The binder covers a helical surface of the large ribosomal subunit protein uL29 from an unclassified Parcubacteria group organism, where exposed hydrophobic side chains lie among charged, mostly basic ones. The target sequence may represent one domain of the protein. The binder is a 122-residue nanobody (VHH), numbered sequentially along its chain rather than by an antibody scheme. All structures and binding effects described here are computed, and none has been measured.

Target sequence: MKQKKVRERTDDDLRDLFIQLKERLRVLRFDLAAGKVKNVREIRSVKKDIARILTEIRSRNKKQEASDK

Starting design: QVQLVETGGGLVQAGGSLRLSCAASGNISRFPIMGWYRQAPGKQRELVAAITSFGRARYADSVQGRFTISRDNAKNAVYLQMNSLTPEDTAVYFCNAVGLSRRVPGEIDDYWGQGTQVTVSS

This is the structural model for those sequences.
Amino acid sequence: MKQKKVRERTDDDLRDLFIQLKERLRVLRFDLAAGKVKNVREIRSVKKDIARILTEIRSRNKKQEASDK
Amino acid sequence: QVQLVETGGGLVQAGGSLRLSCAASGNISRFPIMGWYRQAPGKQRELVAAITSFGRARYADSVQGRFTISRDNAKNAVYLQMNSLTPEDTAVYFCNAVGLSRRVPGEIDDYWGQGTQVTVSS
């Protein structure tokens, strides 16, 4: 699930997905500190998804400034 | 390392207003999303408001219409205007900034301030 899925979302969806993933990451990190997290790969995957969302937000801001539509 | 410093907290009577400020030591233009969270005693930290670099804001349902988040790149700061305060708004308020790591590709930088106390008396 890469940039194709991220690019398909509206600006509001990206903001909201970021908020959801950030909360998920907080819970996963808390559970890891308590010894409850079973899958460190999920923490890494969530961080990568957040990074993709942040990248797309920056890209859209740049395109909006160009106003090529 | 970015430092975030919250100011503007304090004691206010119900119905009153406060304006929180979050000053950053680094250029906030590097953060696609910044926001405010709060934590009341005995509760988990919760989102209050978030704003993107292009100005799209989202608010928690409990503050919609009363609070306004804003972002001023020239002053390198993010603000939270809080109106019509109630005792349920009493909490420590934290500023948050999230961006892409400049040190480790594929990682994120997630910065938090130390918080400012807001107390709303009935």

In the starting model, the nanobody meets the target with all three CDR loops and part of its framework. Each trial makes one or two substitutions in the running best, initially the starting design, and is compared with it.

Trial 1 makes R58A in CDR2, and the variant is predicted to bind better. The binder's arginine lies against target Arg15, Asp16 and Ile19 and forms a salt bridge with Asp16, whereas alanine touches only Arg15. Removing a long cationic side chain from beside target Arg15 may be worth more than the lost bridge. R58A is carried forward.

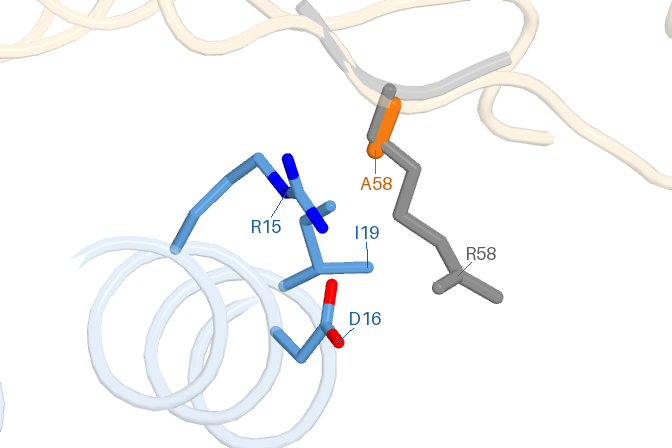
R58A beside target Arg15, Asp16 and Ile19, with the old side chain in gray, the new one in orange and target residues in blue. Only one of the repeated predictions is pictured each time, with dashes for its possible hydrogen bonds; the text goes by what most predictions agree on, which may be fewer bonds.

In trial 2, F54Q in CDR2, predicted binding is sharply reduced. The phenylalanine rests against target Asp11 and Ile57, and with glutamine the complex can no longer be modelled reliably. A polar amide is probably a poor cover for the hydrocarbon side chain of Ile57. The running best keeps phenylalanine.

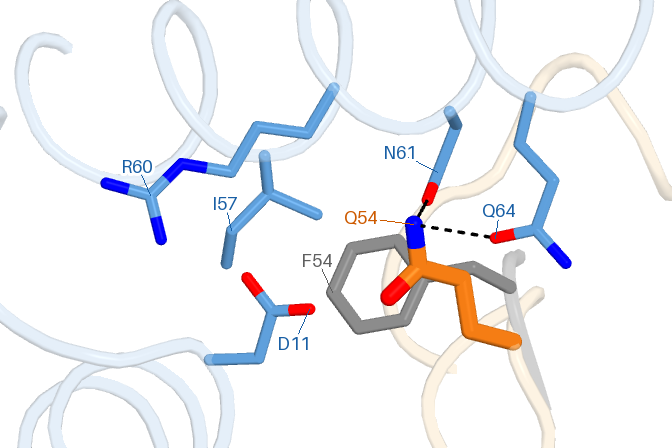
F54Q with target Asp11, Ile57, Arg60, Asn61 and Gln64.

Trial 3 combines I33L in CDR1 with A58Q in CDR2, and the pair is far inferior by the score. Binder Ile33 had contacted target Phe18 and Ile57, and binder Ala58 had contacted Arg15, but the variant has no dependable placement. Either the altered branching at 33 or the longer polar side chain at 58 could be responsible. Neither is kept.

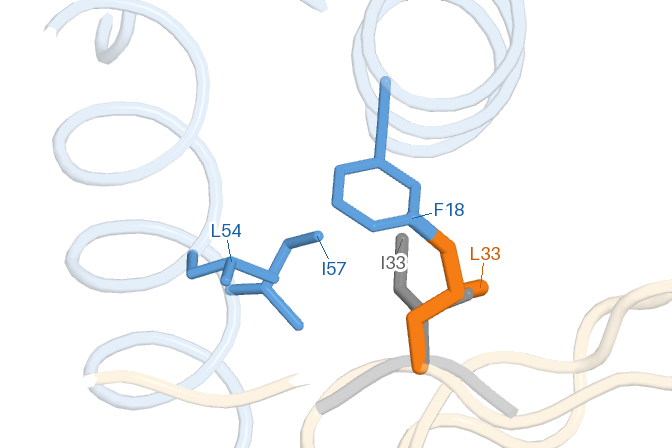
I33L with target Phe18, Leu54 and Ile57.

Trial 4 pairs R56Q in CDR2 with G99V in CDR3, and the predicted effect is strongly negative. Glutamine cannot reproduce the salt bridge from binder Arg56 to target Asp12, and valine adds bulk and backbone restraint where glycine only grazes target Leu54. No clear binding arrangement emerges to separate these possible costs, and both substitutions are dropped.

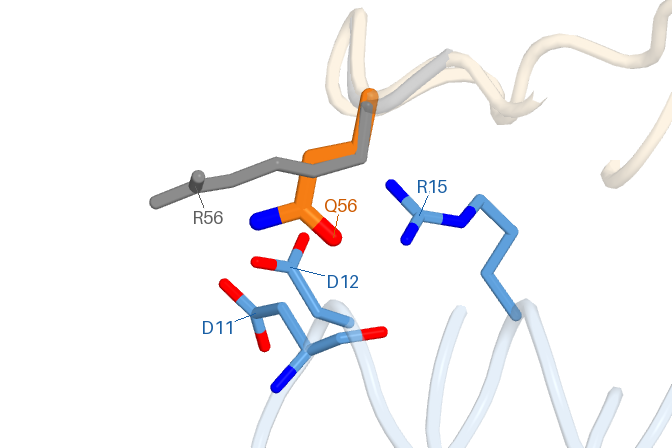
R56Q overlaid on the earlier design's pose, with target Asp11, Asp12 and Arg15.

With I33V in CDR1 and L100I in CDR3, trial 5 is expected to give a stronger binder. Position 33 keeps target Phe18 and exchanges Ile57 for Leu54, while position 100 keeps target Leu54 and Thr55 and gives up Ala51. Elsewhere, binder Glu107 settles against target Lys47, and binder Val98 leaves Lys22. Both new side chains are nonpolar and β-branched, which may suit the hydrophobic patch, although the gain belongs to the pair. This variant becomes the running best.

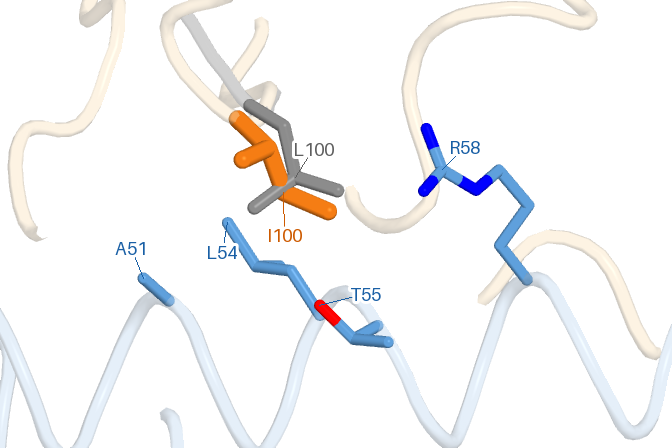
L100I with target Ala51, Leu54, Thr55 and Arg58.

Trial 6 introduces E107D and D110E in CDR3, and predicted binding is essentially unchanged. The shorter Asp107 retains the salt bridge to target Lys47 but no longer lies along that side chain. The longer Glu110 bridges to target Arg29 as well as Lys22, and binder Gly106 gains a main-chain hydrogen bond with Lys48. These flexible basic partners seem to accommodate either length of acid. The running best stays as it is.

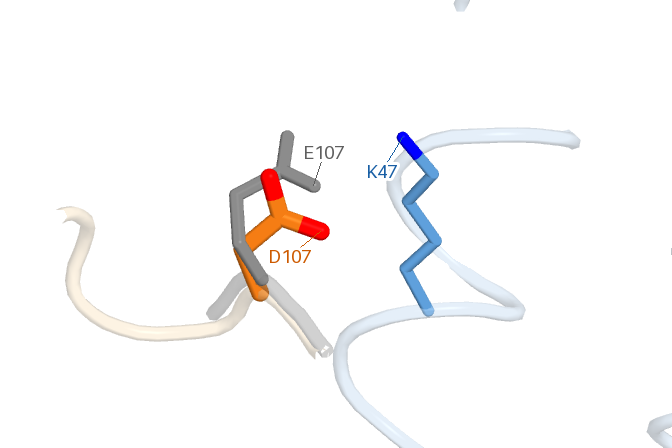
E107D beside target Lys47.

In trial 7, V33T in CDR1 and P105G in CDR3 yield a variant predicted to bind much worse. Threonine would bring a hydroxyl to the spot where valine meets target Phe18 and Leu54. Binder Pro105 has no consistent target contact, but glycine there could loosen the loop. The position of the nanobody becomes uncertain, so both explanations remain open, and the pair is discarded.

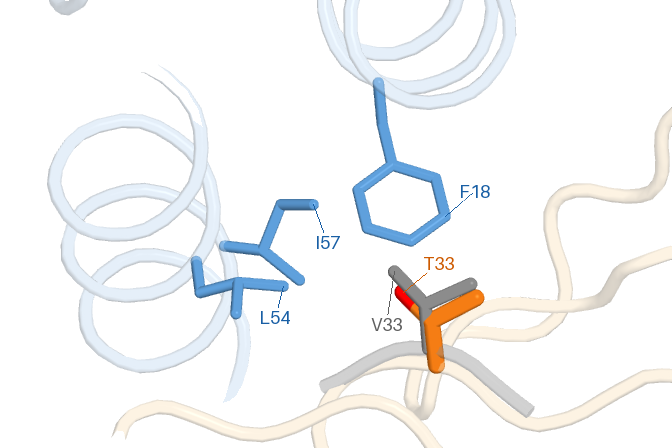
V33T overlaid on the earlier design's pose, with target Phe18, Leu54 and Ile57.

Trial 8 tests I100Y in CDR3, which is markedly inferior by the score. Isoleucine sits against target Leu54 and Thr55, whereas the tyrosine variant finds no convincing fit. Since leucine and isoleucine both occupy this site, the likely difficulty is the large, rigid ring with its polar tip. Isoleucine stays.

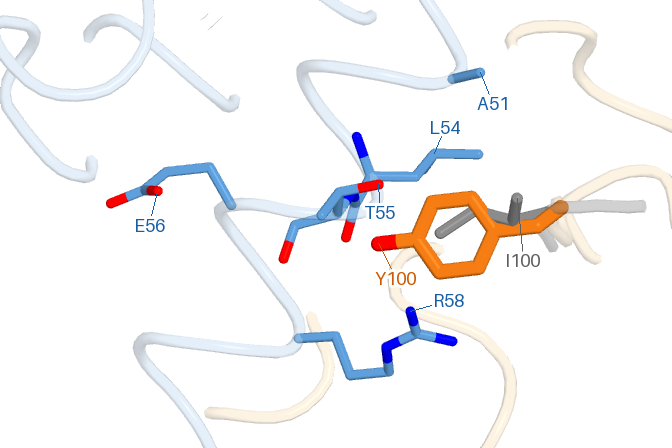
I100Y overlaid on the earlier design's pose, with target Ala51, Leu54, Thr55, Glu56 and Arg58.

Trial 9 makes F54Y and A58G, both in CDR2, and predicted binding is greatly reduced. The first adds a hydroxyl to a ring that contacts target Asp11, Ile57 and Arg60. The second removes the methyl group next to target Arg15 and frees the backbone. The resulting model is too uncertain to show which matters more, and neither is retained.

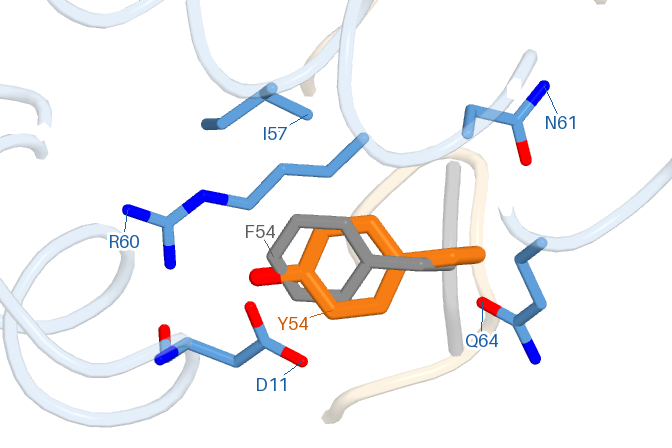
F54Y overlaid on the earlier design's pose, with target Asp11, Ile57, Arg60, Asn61 and Gln64.

For P32R in CDR1, the substitution in trial 10, the predicted effect is large and negative. The compact proline lies on target Leu54 and Ile57, and arginine leaves no trustworthy model of the complex. A long, positively charged side chain is plausibly ill suited to a hydrophobic spot bordered by target Arg58. The running best keeps proline.

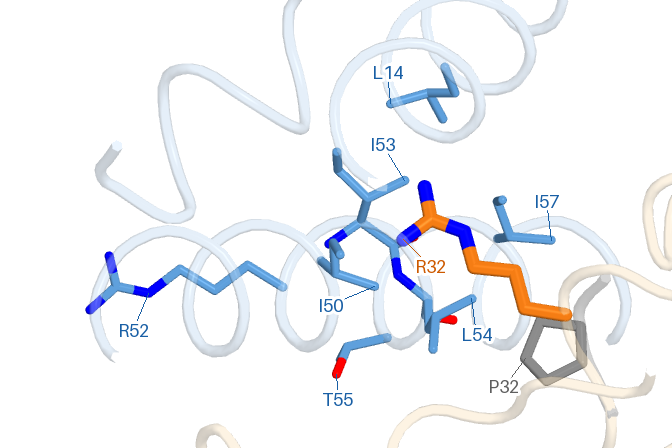
P32R overlaid on the earlier design's pose, with nearby target residues including Ile50, Ile53, Leu54 and Ile57.

Trial 11 combines P32F in CDR1 with I100Y in CDR3 and is expected to give a far weaker binder. Aromatic rings replace two smaller side chains that share target Leu54, and the docking again becomes unreliable. Because I100Y alone has a similar outcome, the trial shows only that phenylalanine at 32 does not rescue it. Both are set aside.

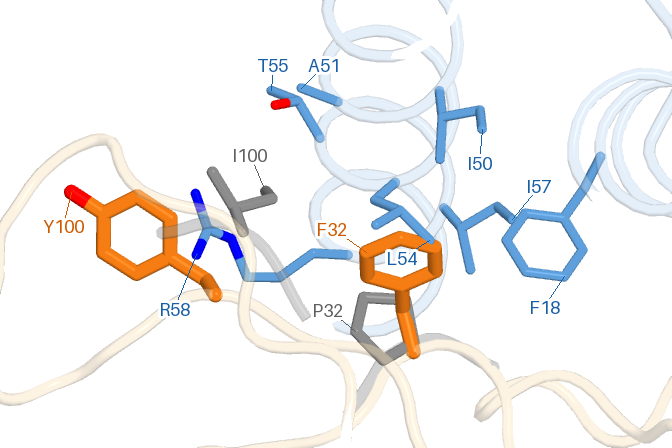
P32F and I100Y overlaid on the earlier design's pose, with target residues including Phe18, Leu54, Thr55, Ile57 and Arg58.

Trial 12 makes A57T in CDR2, leaving predicted binding about the same. This binder residue hydrogen-bonds to target Arg15 through its backbone, which threonine does just as alanine did. New contacts from binder Gln44 to target Arg26 and from binder Arg56 to Arg15 bring no evident benefit. Alanine remains in the running best.

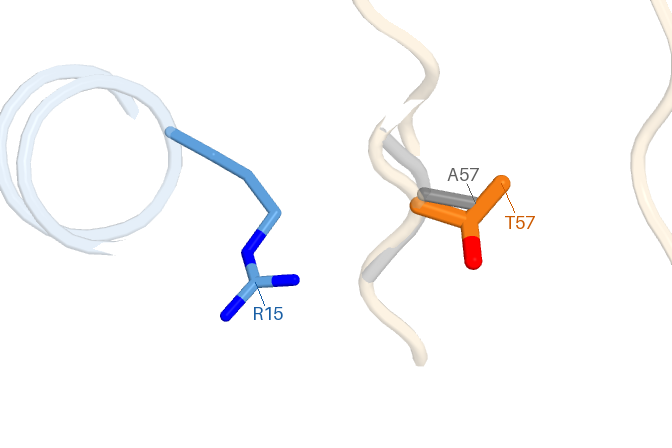
A57T beside target Arg15.

In trial 13, A50Y and S53D in CDR2 are together far inferior by the score. Tyrosine keeps alanine's contact with target Ile19, reaches Arg15 and hydrogen-bonds to its backbone. Aspartate stays against target Asn61 and adds a salt bridge to target Arg58, which binder Ser29, Arg30 and Pro32 also engage. However, binder Thr52 loses Arg15, Phe54 loses Asp11, and Arg56 loses its bridge to Asp12. The pair appears to displace CDR2 from contacts worth more than the new ones, and it is not adopted.

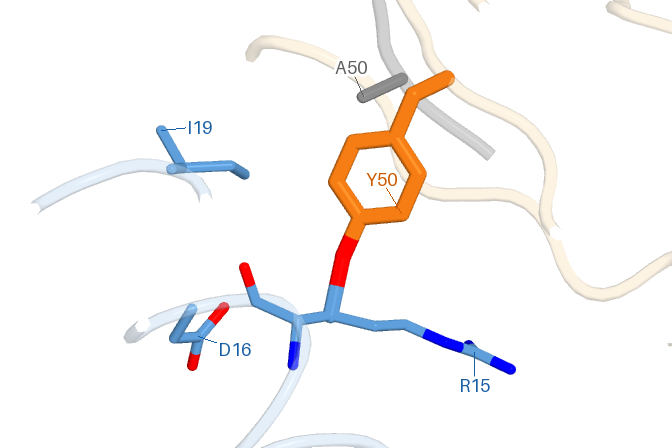
A50Y with target Arg15, Asp16 and Ile19.

Trial 14 introduces P32D and M34L in CDR1, and predicted binding is improved. Aspartate preserves proline's contacts with target Leu54 and Ile57, and it also lies against target Arg58 and forms a salt bridge with it. The backbone of binder Arg30 hydrogen-bonds to the same arginine, binder Gln44 gains contact with Arg26, and binder Val98 picks up target Leu54 as Val33 releases it. Position 34 has no persistent target contact before or after. Charge pairing is an attractive explanation, given the result with arginine at 32, but an indirect contribution from M34L cannot be excluded. Both are carried forward.

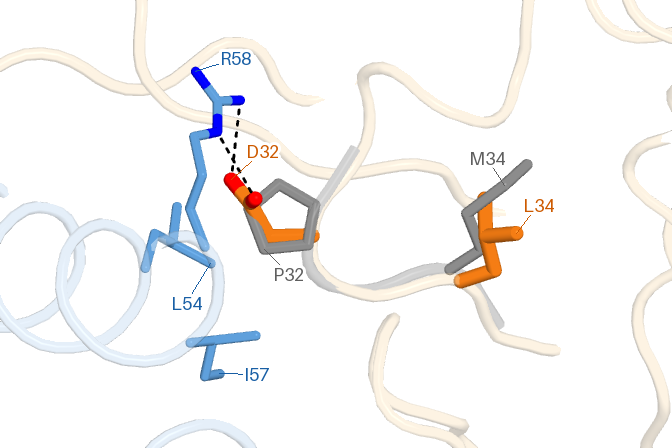
P32D and M34L with target Leu54, Ile57 and Arg58.

Trial 15 applies I100L, restoring the original CDR3 residue, and the predicted effect is neutral. Leucine keeps isoleucine's contacts with target Leu54, Thr55 and Arg58 and adds Ala51. The two isomers appear interchangeable in this background, which hints, without proving it, that I33V mattered more in trial 5. The running best retains isoleucine.

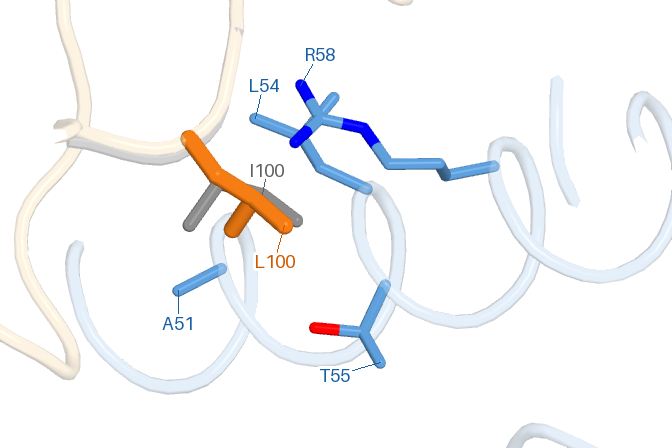
I100L with target Ala51, Leu54, Thr55 and Arg58.

With A58S in CDR2, the trial 16 variant is predicted to bind far worse. Serine touches target Arg15 just as alanine does, so the contacts do not explain the loss. An unpaired hydroxyl or a change in backbone preference is conceivable. Alanine stays.

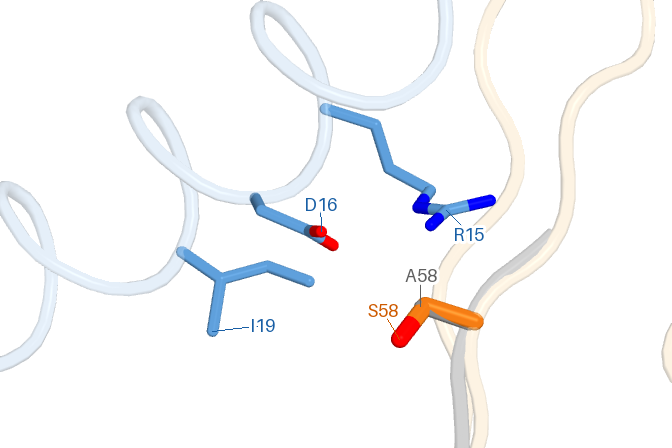
A58S with target Arg15, Asp16 and Ile19.

Trial 17 makes V33F in CDR1 and is expected to produce a much weaker binder. Phenylalanine still meets target Phe18, but framework Gln44 loses both its hydrogen bond and its packing with target Arg26, and binder Thr52 loses Ile57. These distant losses suggest that a ring too large for the site shifts the whole nanobody. Valine is retained.

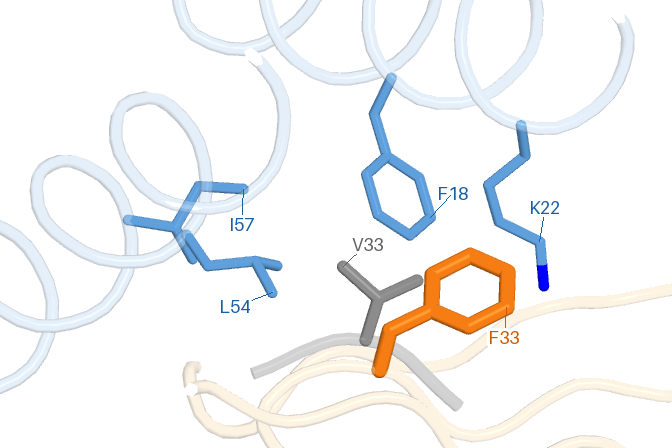
V33F with target Phe18, Lys22, Leu54 and Ile57.

In trial 18, A57G in CDR2 is inferior by the score. The backbone hydrogen bond to target Arg15 persists, and binder Arg56 adds one of its own, so lost contacts are not the evident cause. As alanine and threonine perform alike here, the extra flexibility of glycine may be the cost. The running best is unaltered.

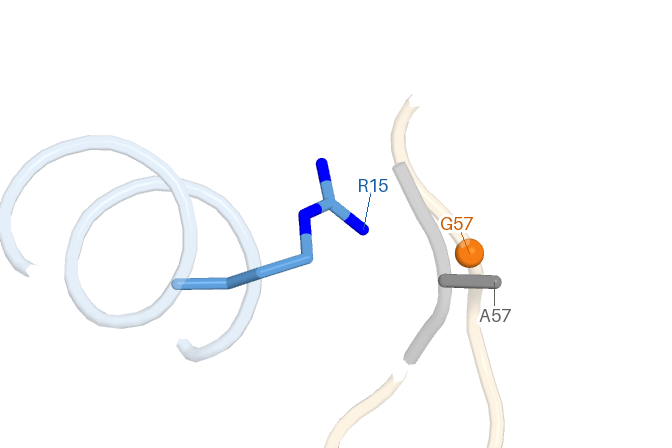
A57G beside target Arg15.

Trial 19 makes F54L in CDR2, and the predicted effect is positive. Leucine keeps phenylalanine's contacts with target Asp11, Ile57 and Arg60 and adds Asn61. Binder Arg56 gains a salt bridge to Asp11 and lies against Arg15, while binder Ser53 loses Asn61 and Val98 loses target Leu54. A smaller side chain that remains nonpolar, unlike glutamine, may let the loop seat more closely. F54L is kept.

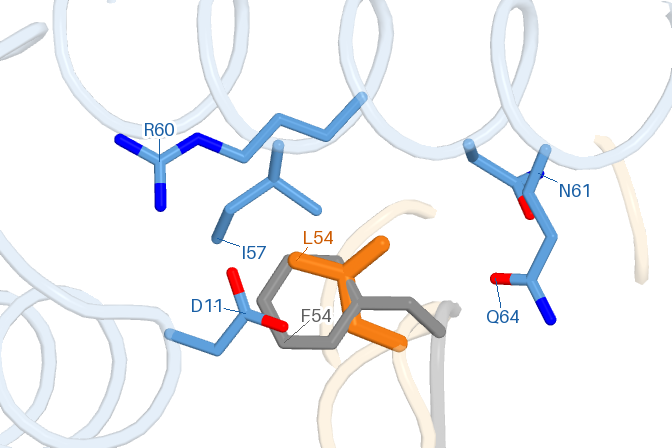
F54L with target Asp11, Ile57, Arg60, Asn61 and Gln64.

This variant is the best design overall. It carries P32D, I33V, M34L, F54L, R58A and L100I, has a confidently modelled interface, and is predicted to bind far better than the starting design.

Final design: QVQLVETGGGLVQAGGSLRLSCAASGNISRFDVLGWYRQAPGKQRELVAAITSLGRAAYADSVQGRFTISRDNAKNAVYLQMNSLTPEDTAVYFCNAVGISRRVPGEIDDYWGQGTQVTVSS

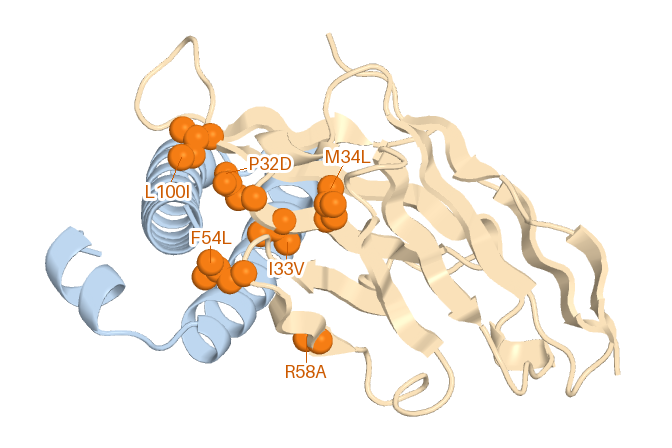
The whole final complex, with the target in pale blue, the binder in pale orange and side chains that differ from the start as orange spheres.

The predictions favor a binder that covers target Phe18, Ile19, Ile50, Leu54 and Ile57 with small or medium aliphatic side chains. The preferred binder residues are valine at 33, leucine at 54, and isoleucine or leucine at 100, supported by Leu47, Ala50, Val98 and Ile108. Next to target Arg15, they favor alanine at binder position 58 and alanine or threonine at 57, whose backbone supplies the hydrogen bond.

Around this core, the favored design matches the target's charges. Binder Asp32 pairs with target Arg58, Arg56 with Asp11 and Asp12, and acids at 107 and 110 with Lys47 and Lys22, while binder Gln44 and Asn96 hydrogen-bond to Arg26 and Lys22.

The predictions argue against phenylalanine at binder position 33, tyrosine at 100, arginine at 32, glutamine at 54, glycine at 57 and serine at 58, each of which is unfavorable on its own. Added salt bridges or hydrogen bonds do not by themselves ensure better predicted binding, and the favored substitutions are those that preserve both the hydrophobic fit and the seating of CDR2.